The target was a 4-fold beta flower domain-containing protein from Nitrobacteraceae: MEIVRTWGGKYFGWIEEGGLFSRDGRHVGEFRKENVFSENGHYLGELREGRLITNEIKRETHSSVGFWPNHQEGAGPTPIPGDEAARDLPEGYIDFAV

The starting design was an 82-residue minibinder: SDEETREELERLARRNRAFLRELARARREKGFNPAQEAQFQKFQEVLDFVKKNVGDPEEFSFIRRLLRQRGRAMKRLARAIQ

Predicted starting complex, target first:
């Protein structure tokens, strides 16, 4: 289990065996390389420098085959990890908001 | 090795294809409701994706995960139509 934050520094959840899980244990995405895609194959964002961020162009141009979630309610780190400082957004990117 | 992984993924895909053939028979004999039809179509789409991409090592991790998830989903559908 590897915890992950958004580009803005907010604790999002964790990565486990290529799956992205929200802090409430929902299996929200699957990674293909650095890109994460929703259950229905929609691009959600990507890992960049250890944080989740969304490329605005890829939202329009990238998709995947869907997957079947395996939700893990009650899983996750205890205590809940804290937030960290935001980073300046690179051009063409927005913060991850799934 | 990449060749060993590819062969493992092809074995998993063959097992999943065999289950899909059994589901297709049940679909013809008993029919599916709309939710079951949607799941059946998703199984077919995933298998097509795997067939097209199993030669690409960059996709091995995703394909393995997908075939495991699909296997569980197929078993749930099979039980629901009993």
């Amino acid at each position: 289990m590897e915890i992950v934050r958004t580009w803005g520094g907010k604790y999002f959840g964790w990565i486990e065996e290529g799956g992205l899980f929200s802090r409430d244990g929902r299996h929200v995405g699957e990674f293909r390389k650095e890109n994460v895609f929703s259950e229905n194959g929609h691009y959600l964002g990507e890992l960049r420098e250890g944080r989740l961020i969304t490329n605005e162009i890829k939202r329009e141009t990238h998709s995947s085959v869907g997957f079947w979630p395996n939700h893990q309610e009650g899983a996750g780190p205890t205590p809940i990890p804290g937030d960290e400082a935001a980073r300046d957004l690179p051009e063409g990117y927005i913060d991850f908001a799934v | 090795s990449d060749e060993e992984t590819r062969e493992e993924l092809e074995r998993l895909a063959r097992r999943n294809r065999a289950f899909l053939r059994e589901l297709a028979r049940a679909r013809r004999e008993k029919g599916f409701n709309p939710a079951q039809e949607a799941q059946f179509q998703k199984f077919q789409e995933v298998l097509d994706f795997v067939k097209k991409n199993v030669g690409d090592p960059e996709e091995f991790s995703f394909i393995r995960r997908l075939l495991r998830q699909r296997g569980r989903a197929m078993k749930r559908l099979a039980r629901a139509i009993q």

The site on the target comprised strand residues E30, F31 and R32 and the nearby loops, including E17, G18, K33 and the stretch from S64 to W68. It offered both charged side chains and a hydrophobic surface formed by V65, F67 and W68, which the binder met with its second and third helices.

All structures and binding effects were predicted from computer models, and none was measured. Each round made substitutions in the parent sequence, meaning the best design up to that point.

Round 1 made F49K in helix 2, where the phenylalanine had rested against target R32 and V65. Against the parent sequence, F49K was predicted to give a far poorer binder. No reliable bound arrangement emerged. Lysine probably removed a hydrophobic cover from target V65 while bringing positive charge close to R32.

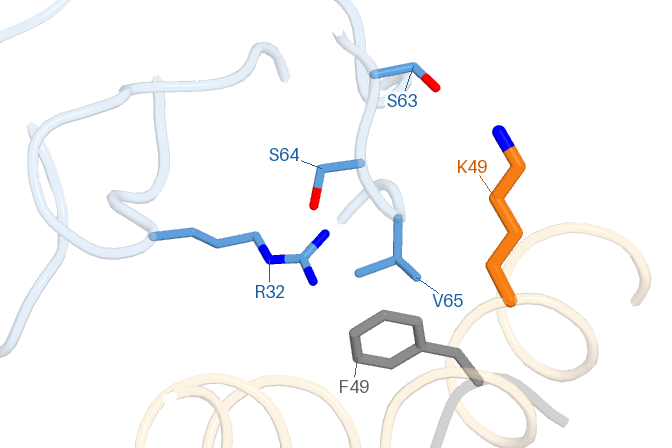
Binder F49K near target R32, S63, S64 and V65, with the old side chain gray, the new one orange and target residues blue. Throughout, dashed lines are the polar contacts of just the one model drawn; the description keeps to bonds found in a majority of the models.

Round 2 replaced the same ring over target R32 and V65 through F49V. This was flagged for a possible loss of affinity. Valine still touched target V65 but no longer reached R32, suggesting that the position needed size as well as hydrophobic character.

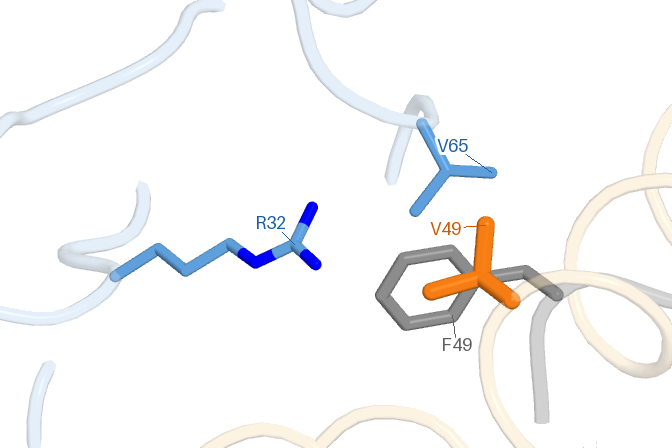
Binder F49V beside target R32 and V65.

Round 3 combined K42V/F49L/R65Y. Binder K42 had lain along target G66, F67 and W68, hydrogen bonding to the F67 backbone, and F49 had covered target R32 and V65. Binder R65 had touched target G18, hydrogen bonded to the E17 and F31 backbones and formed a salt bridge with E30. The set was expected to make binding much weaker. The binder could not be placed with confidence, plausibly because both helices lost polar anchors at once.

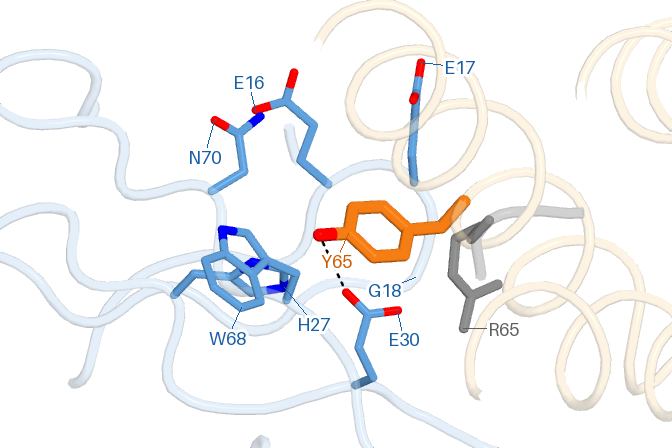
Binder R65Y among target E17, G18, H27 and E30.

Round 4 introduced Q39L/E58Y/E59Y. Binder Q39 had hydrogen bonded to target W68, while E58 and E59 had formed salt bridges with target K33 and R32, respectively. The prediction was a far poorer binder, with no dependable model of the complex. Removing both acids opposite a basic patch was a likely cause, though Q39L may have contributed.

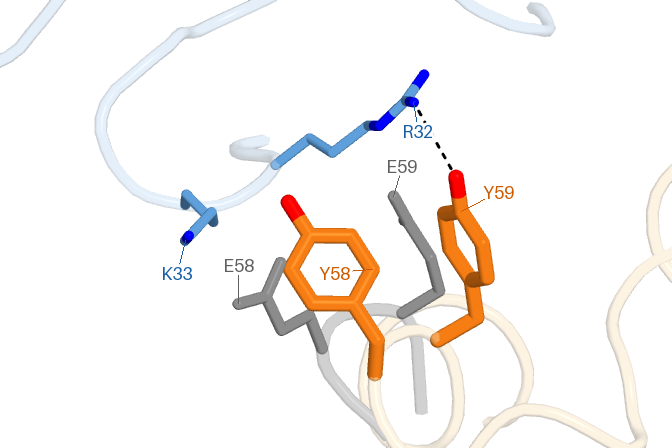
Binder E58Y/E59Y opposite target R32 and K33.

Round 5 tried F49P/E58L/Q69R. Binder F49 had contacted target R32 and V65, and E58 had paired with target K33. Binder Q69 had leaned on target F67 and W68, hydrogen bonding to E30 and the W68 backbone. The combination was flagged for a possible large affinity loss, and no convincing complex was found. Proline may have distorted helix 2, compounding the removal of a salt bridge.

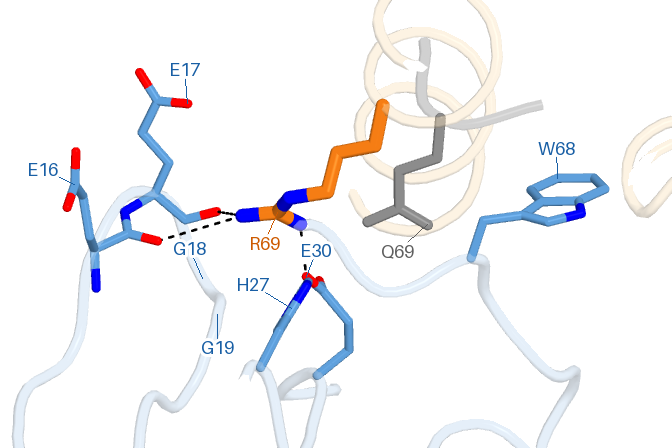
Binder Q69R near target H27, E30 and W68.

Round 6 made E45D/R70T/R72Y. Binder R70 had rested on target W68, whereas E45 and R72 had only grazed target V65 and N70, respectively. The set was predicted to strengthen binding and became the parent sequence. Binder T70 still met target W68, D45 still grazed target V65, and Y72 found no lasting partner, while Q69 lost its hydrogen bond to target E30. These contacts did not explain the gain.

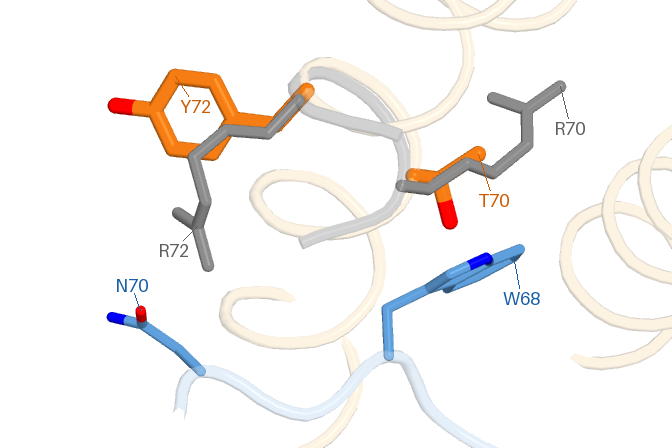
Binder R70T/R72Y with target W68 and N70.

Round 7 tested Q39H/F43W/R65F. Binder Q39 and F43 had both engaged target W68, and R65 had held its polar network around target E30. A far poorer binder was predicted. H39 and W43 lay against target W68, and F65 against target H27, E30 and F67, but binder V46, L66 and Q69 lost packing on the target's hydrophobic loop. The aromatic contacts apparently could not replace the lost hydrogen bonds and salt bridge.

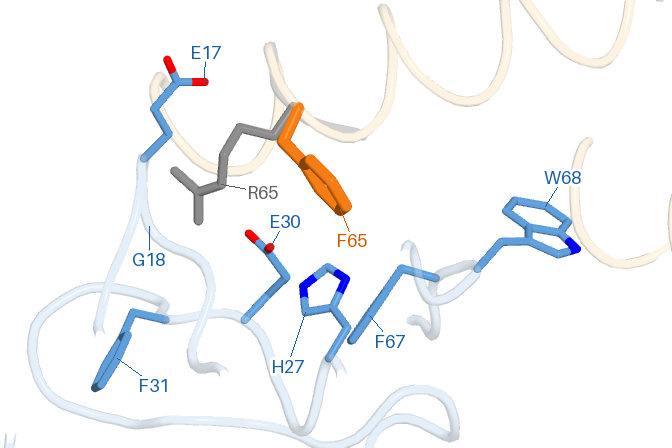
Binder R65F among target H27, E30, F31 and F67.

Round 8 brought Q39V/E59I/A73F. Binder Q39 and A73 had contacted target W68, and E59 had paired with target R32. The models flagged a possible steep fall in affinity. F73 remained against target W68, but V39 made no stable contact and I59 merely brushed target R32. Binder V46 and Q69 also lost packing against target V65 and F67. The missing polar interactions probably mattered, although the bulkier F73 could also have shifted the fit.

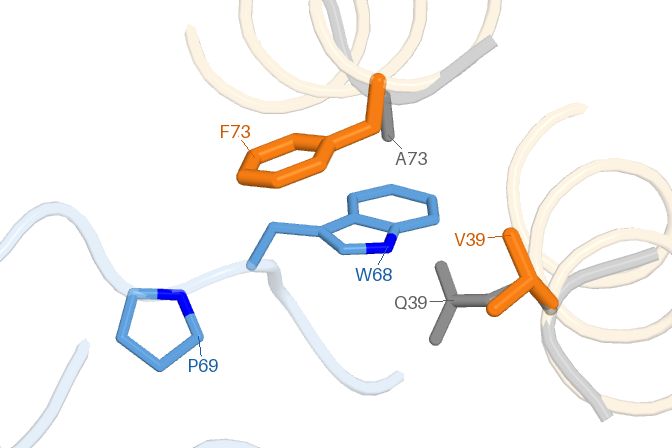
Binder Q39V/A73F near target W68 and P69.

Round 9 made Q39I/E59Q/R65H, changing the binder residues that had hydrogen bonded to target W68 and formed salt bridges with target R32 and E30. Binding was expected to be much weaker, and no trustworthy placement emerged. Glutamine and histidine, although polar, presumably could not supply the charges those salt bridges required.

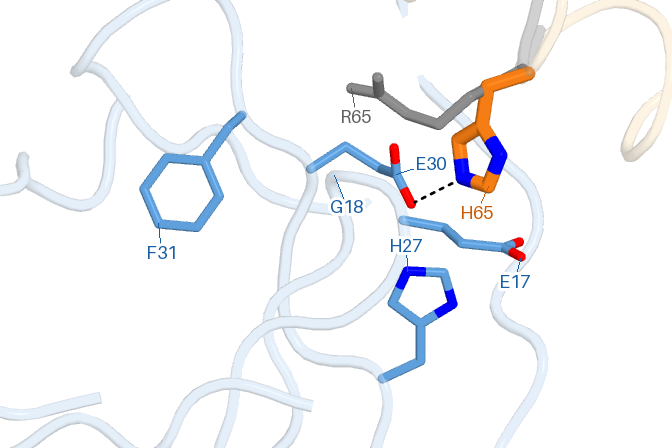
Binder R65H near target E17, G18, H27, E30 and F31.

Round 10 made the single substitution E59D, shortening the acid paired with target R32. It was predicted to give a better binder and was carried forward. D59 kept the salt bridge, while binder L66 moved from target F67 to V65. The shorter side chain may have held the same charge pair with less flexibility, or let helix 3 settle more favorably.

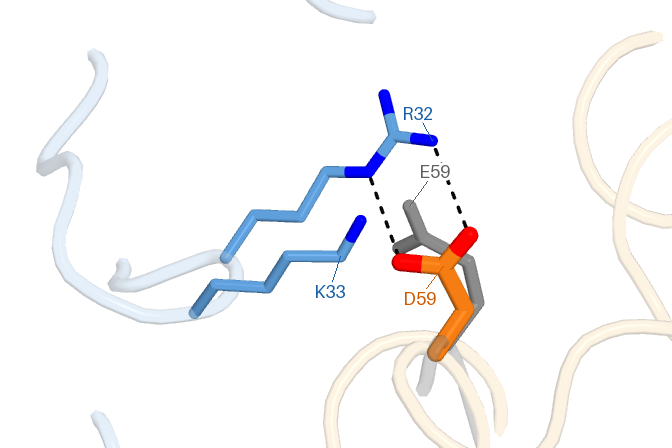
Binder E59D beside target R32 and K33.

Round 11 combined K42F/D56Y/F62H. Binder K42 had followed the target loop from G66 to W68, D56 in a binder loop had skimmed target K33, and F62 had covered target R32 and V65. A possible large affinity loss was flagged, and the binder's position became uncertain. Losing the lysine's hydrogen bond to the target backbone and making position 62 more polar were both plausible causes.

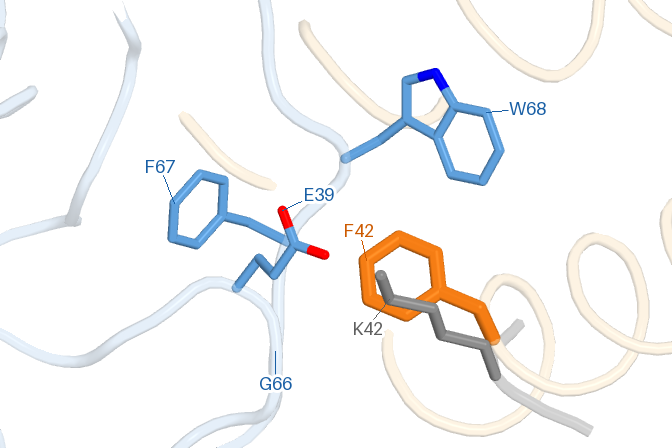
Binder K42F near target E39, G66, F67 and W68.

Round 12 tried N33T, at a binder loop position with no persistent target contact. The variant was expected to bind about as well as the parent sequence, which was retained. Threonine found no partner either, consistent with a position outside the interface.

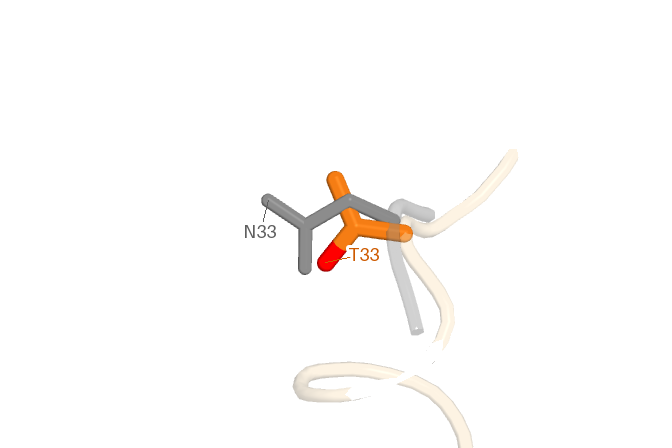
Binder N33T, with no target residue close enough to be drawn.

Round 13 made Q69K in helix 3, where glutamine had lain against target F67 and W68 and hydrogen bonded to the W68 backbone. The predicted result was a far poorer binder. Lysine formed a salt bridge with target E30 but gave up those loop contacts, and binder Q39 lost its hydrogen bond to target W68. The new charge pair seemed a poor exchange for a hold on the aromatic loop.

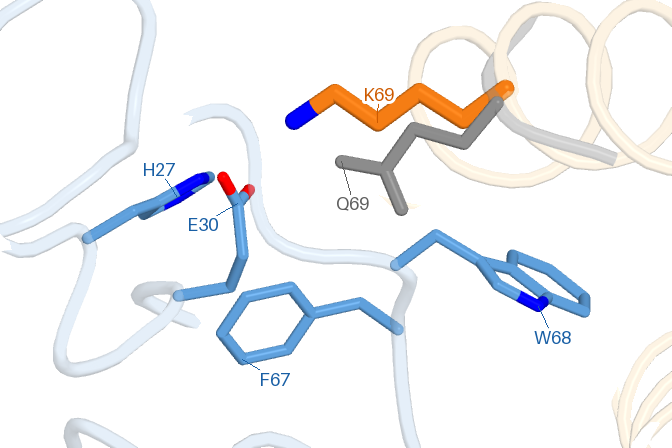
Binder Q69K among target H27, E30, F67 and W68.

Round 14 replaced the same glutamine beside target F67 and W68 through Q69M. This was flagged as probably neutral for affinity, and the parent sequence stayed. Methionine lacked the backbone hydrogen bond but nestled against target E30, F67 and W68. Taken with Q69K, this suggested that packing on the aromatic pair mattered more here than any particular polar bond.

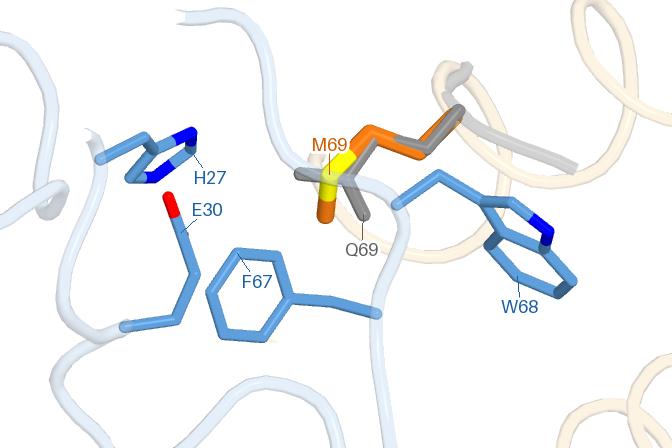
Binder Q69M among target H27, E30, F67 and W68.

Round 15 tested F62M, removing the helix 3 ring that had covered target R32 and V65. Modelled binding became much weaker. Methionine kept only the contact with target R32, and binder Q69 slipped off target F67. A broad, rigid ring probably supported this part of the interface better than a flexible chain.

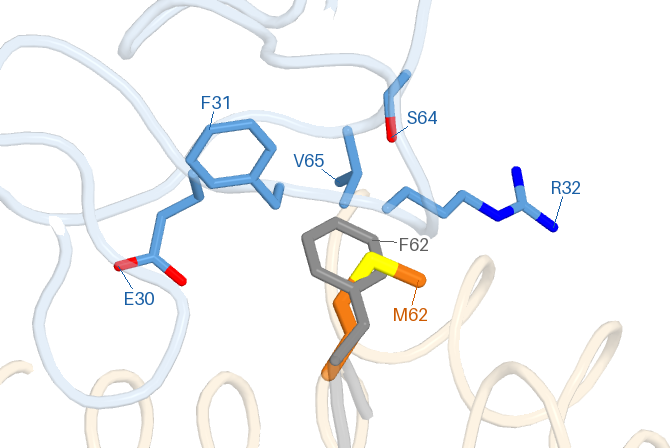
Binder F62M near target E30, F31, R32, S64 and V65.

Round 16 introduced F43V/F62Y/I81V. Binder F43 had touched target W68, F62 had touched target R32 and V65, and I81 had lacked a regular partner. The set was predicted to give a better binder and became the parent sequence. Y62 lay against target F31 and R32 and hydrogen bonded to S64. Binder V43 retained contact with target W68 while T70 lost it, and V81 stayed unengaged. Adding a hydroxyl while keeping the ring was a plausible benefit, but its effect was not isolated.

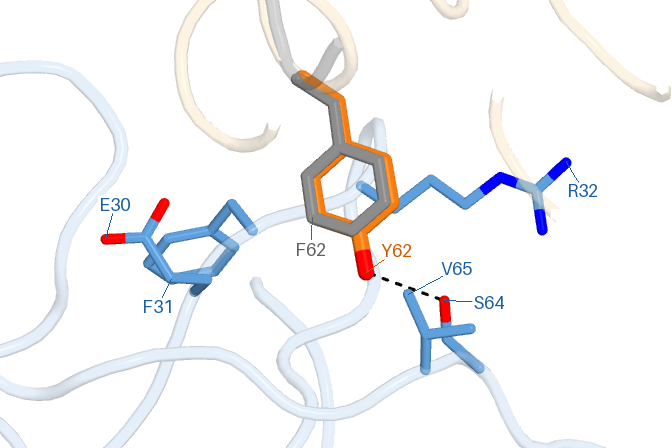
Binder F62Y near target E30, F31, R32, S64 and V65.

Round 17 made V43I/R65Y/R68D. Binder V43 had met target W68, R65 had bonded to target E17, E30 and F31, and R68 had just reached target E17. The set was flagged for a possible large drop in affinity. I43 still met target W68, Y65 simply rested on target E30, and D68 had no steady partner. Binder Y62 lost contact with target F31, and Q69 its bond to the target backbone. As with earlier replacements of R65, losing its polar network was the likely problem.

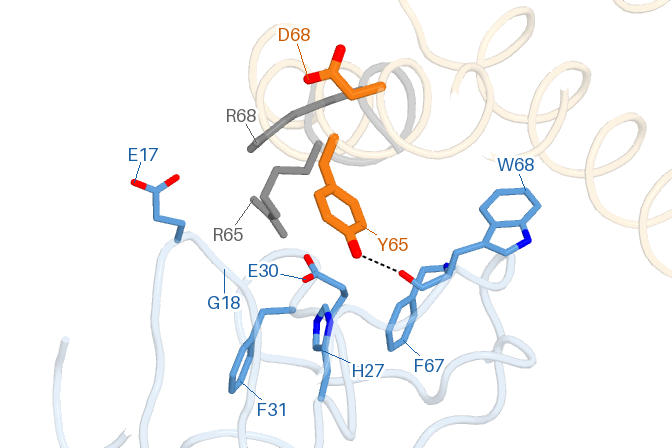
Binder R65Y/R68D near target E17, G18, E30 and F31.

Round 18 tried F49Y/Y62F/R68L. Binder F49 had covered target R32 and V65, Y62 had engaged target F31, R32 and S64, and R68 had grazed target E17. Binding was predicted to be much weaker. Y49 stayed on target V65 and hydrogen bonded to R32, while binder N53 lost its own bond to that arginine. F62 touched target E30, R32 and V65 without the S64 bond, L68 made no lasting contact, and binder E58 and R65 lost some packing. Rearranged hydrogen bonding around target R32 and S64 may have been responsible.

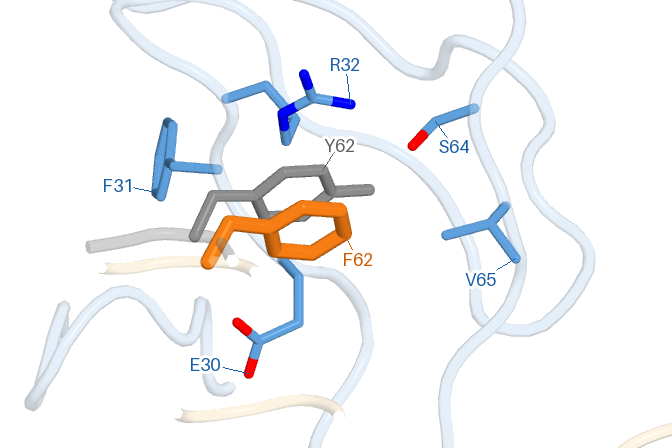
Binder Y62F near target E30, F31, R32, S64 and V65.

The best design overall came from round 16. It carried F43V/E45D/E59D/F62Y/R70T/R72Y/I81V and was predicted to bind far better than the starting design, with a confidently modelled interface.

Its sequence was: SDEETREELERLARRNRAFLRELARARREKGFNPAQEAQFQKVQDVLDFVKKNVGDPEDFSYIRRLLRQTGYAMKRLARAVQ

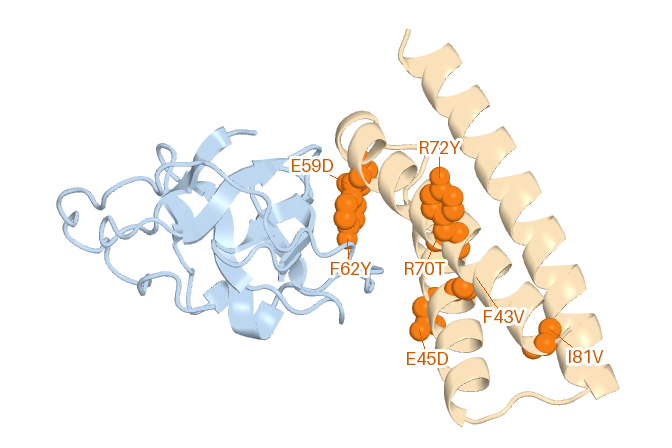
The final complex, with the target pale blue, the binder pale orange and side chains that differ from the start as orange spheres.

Taken together, the predictions favored a binder that matched the target's charges while covering its hydrophobic loop. On the charged side, that meant binder R65 linking target E30 to nearby backbone groups, E58 facing target K33, and N53 and an acid at 59, preferably aspartate, facing target R32. Rings were favored at binder positions 49 and 62, with phenylalanine at 49 spanning target R32 and V65, and tyrosine at 62 reaching target S64. Along the target loop from V65 to W68, binder V43, V46, L66 and A73 supplied small or medium hydrophobic side chains, while Q39, K42 and Q69 supplied hydrogen bonds. Methionine was tolerated at 69.

The predictions argued most directly against lysine or valine at binder position 49, methionine at 62 and lysine at 69. They also disfavored replacing binder Q39, K42 or R65, or removing the charges at 58 and 59, although that evidence came only from combined substitutions.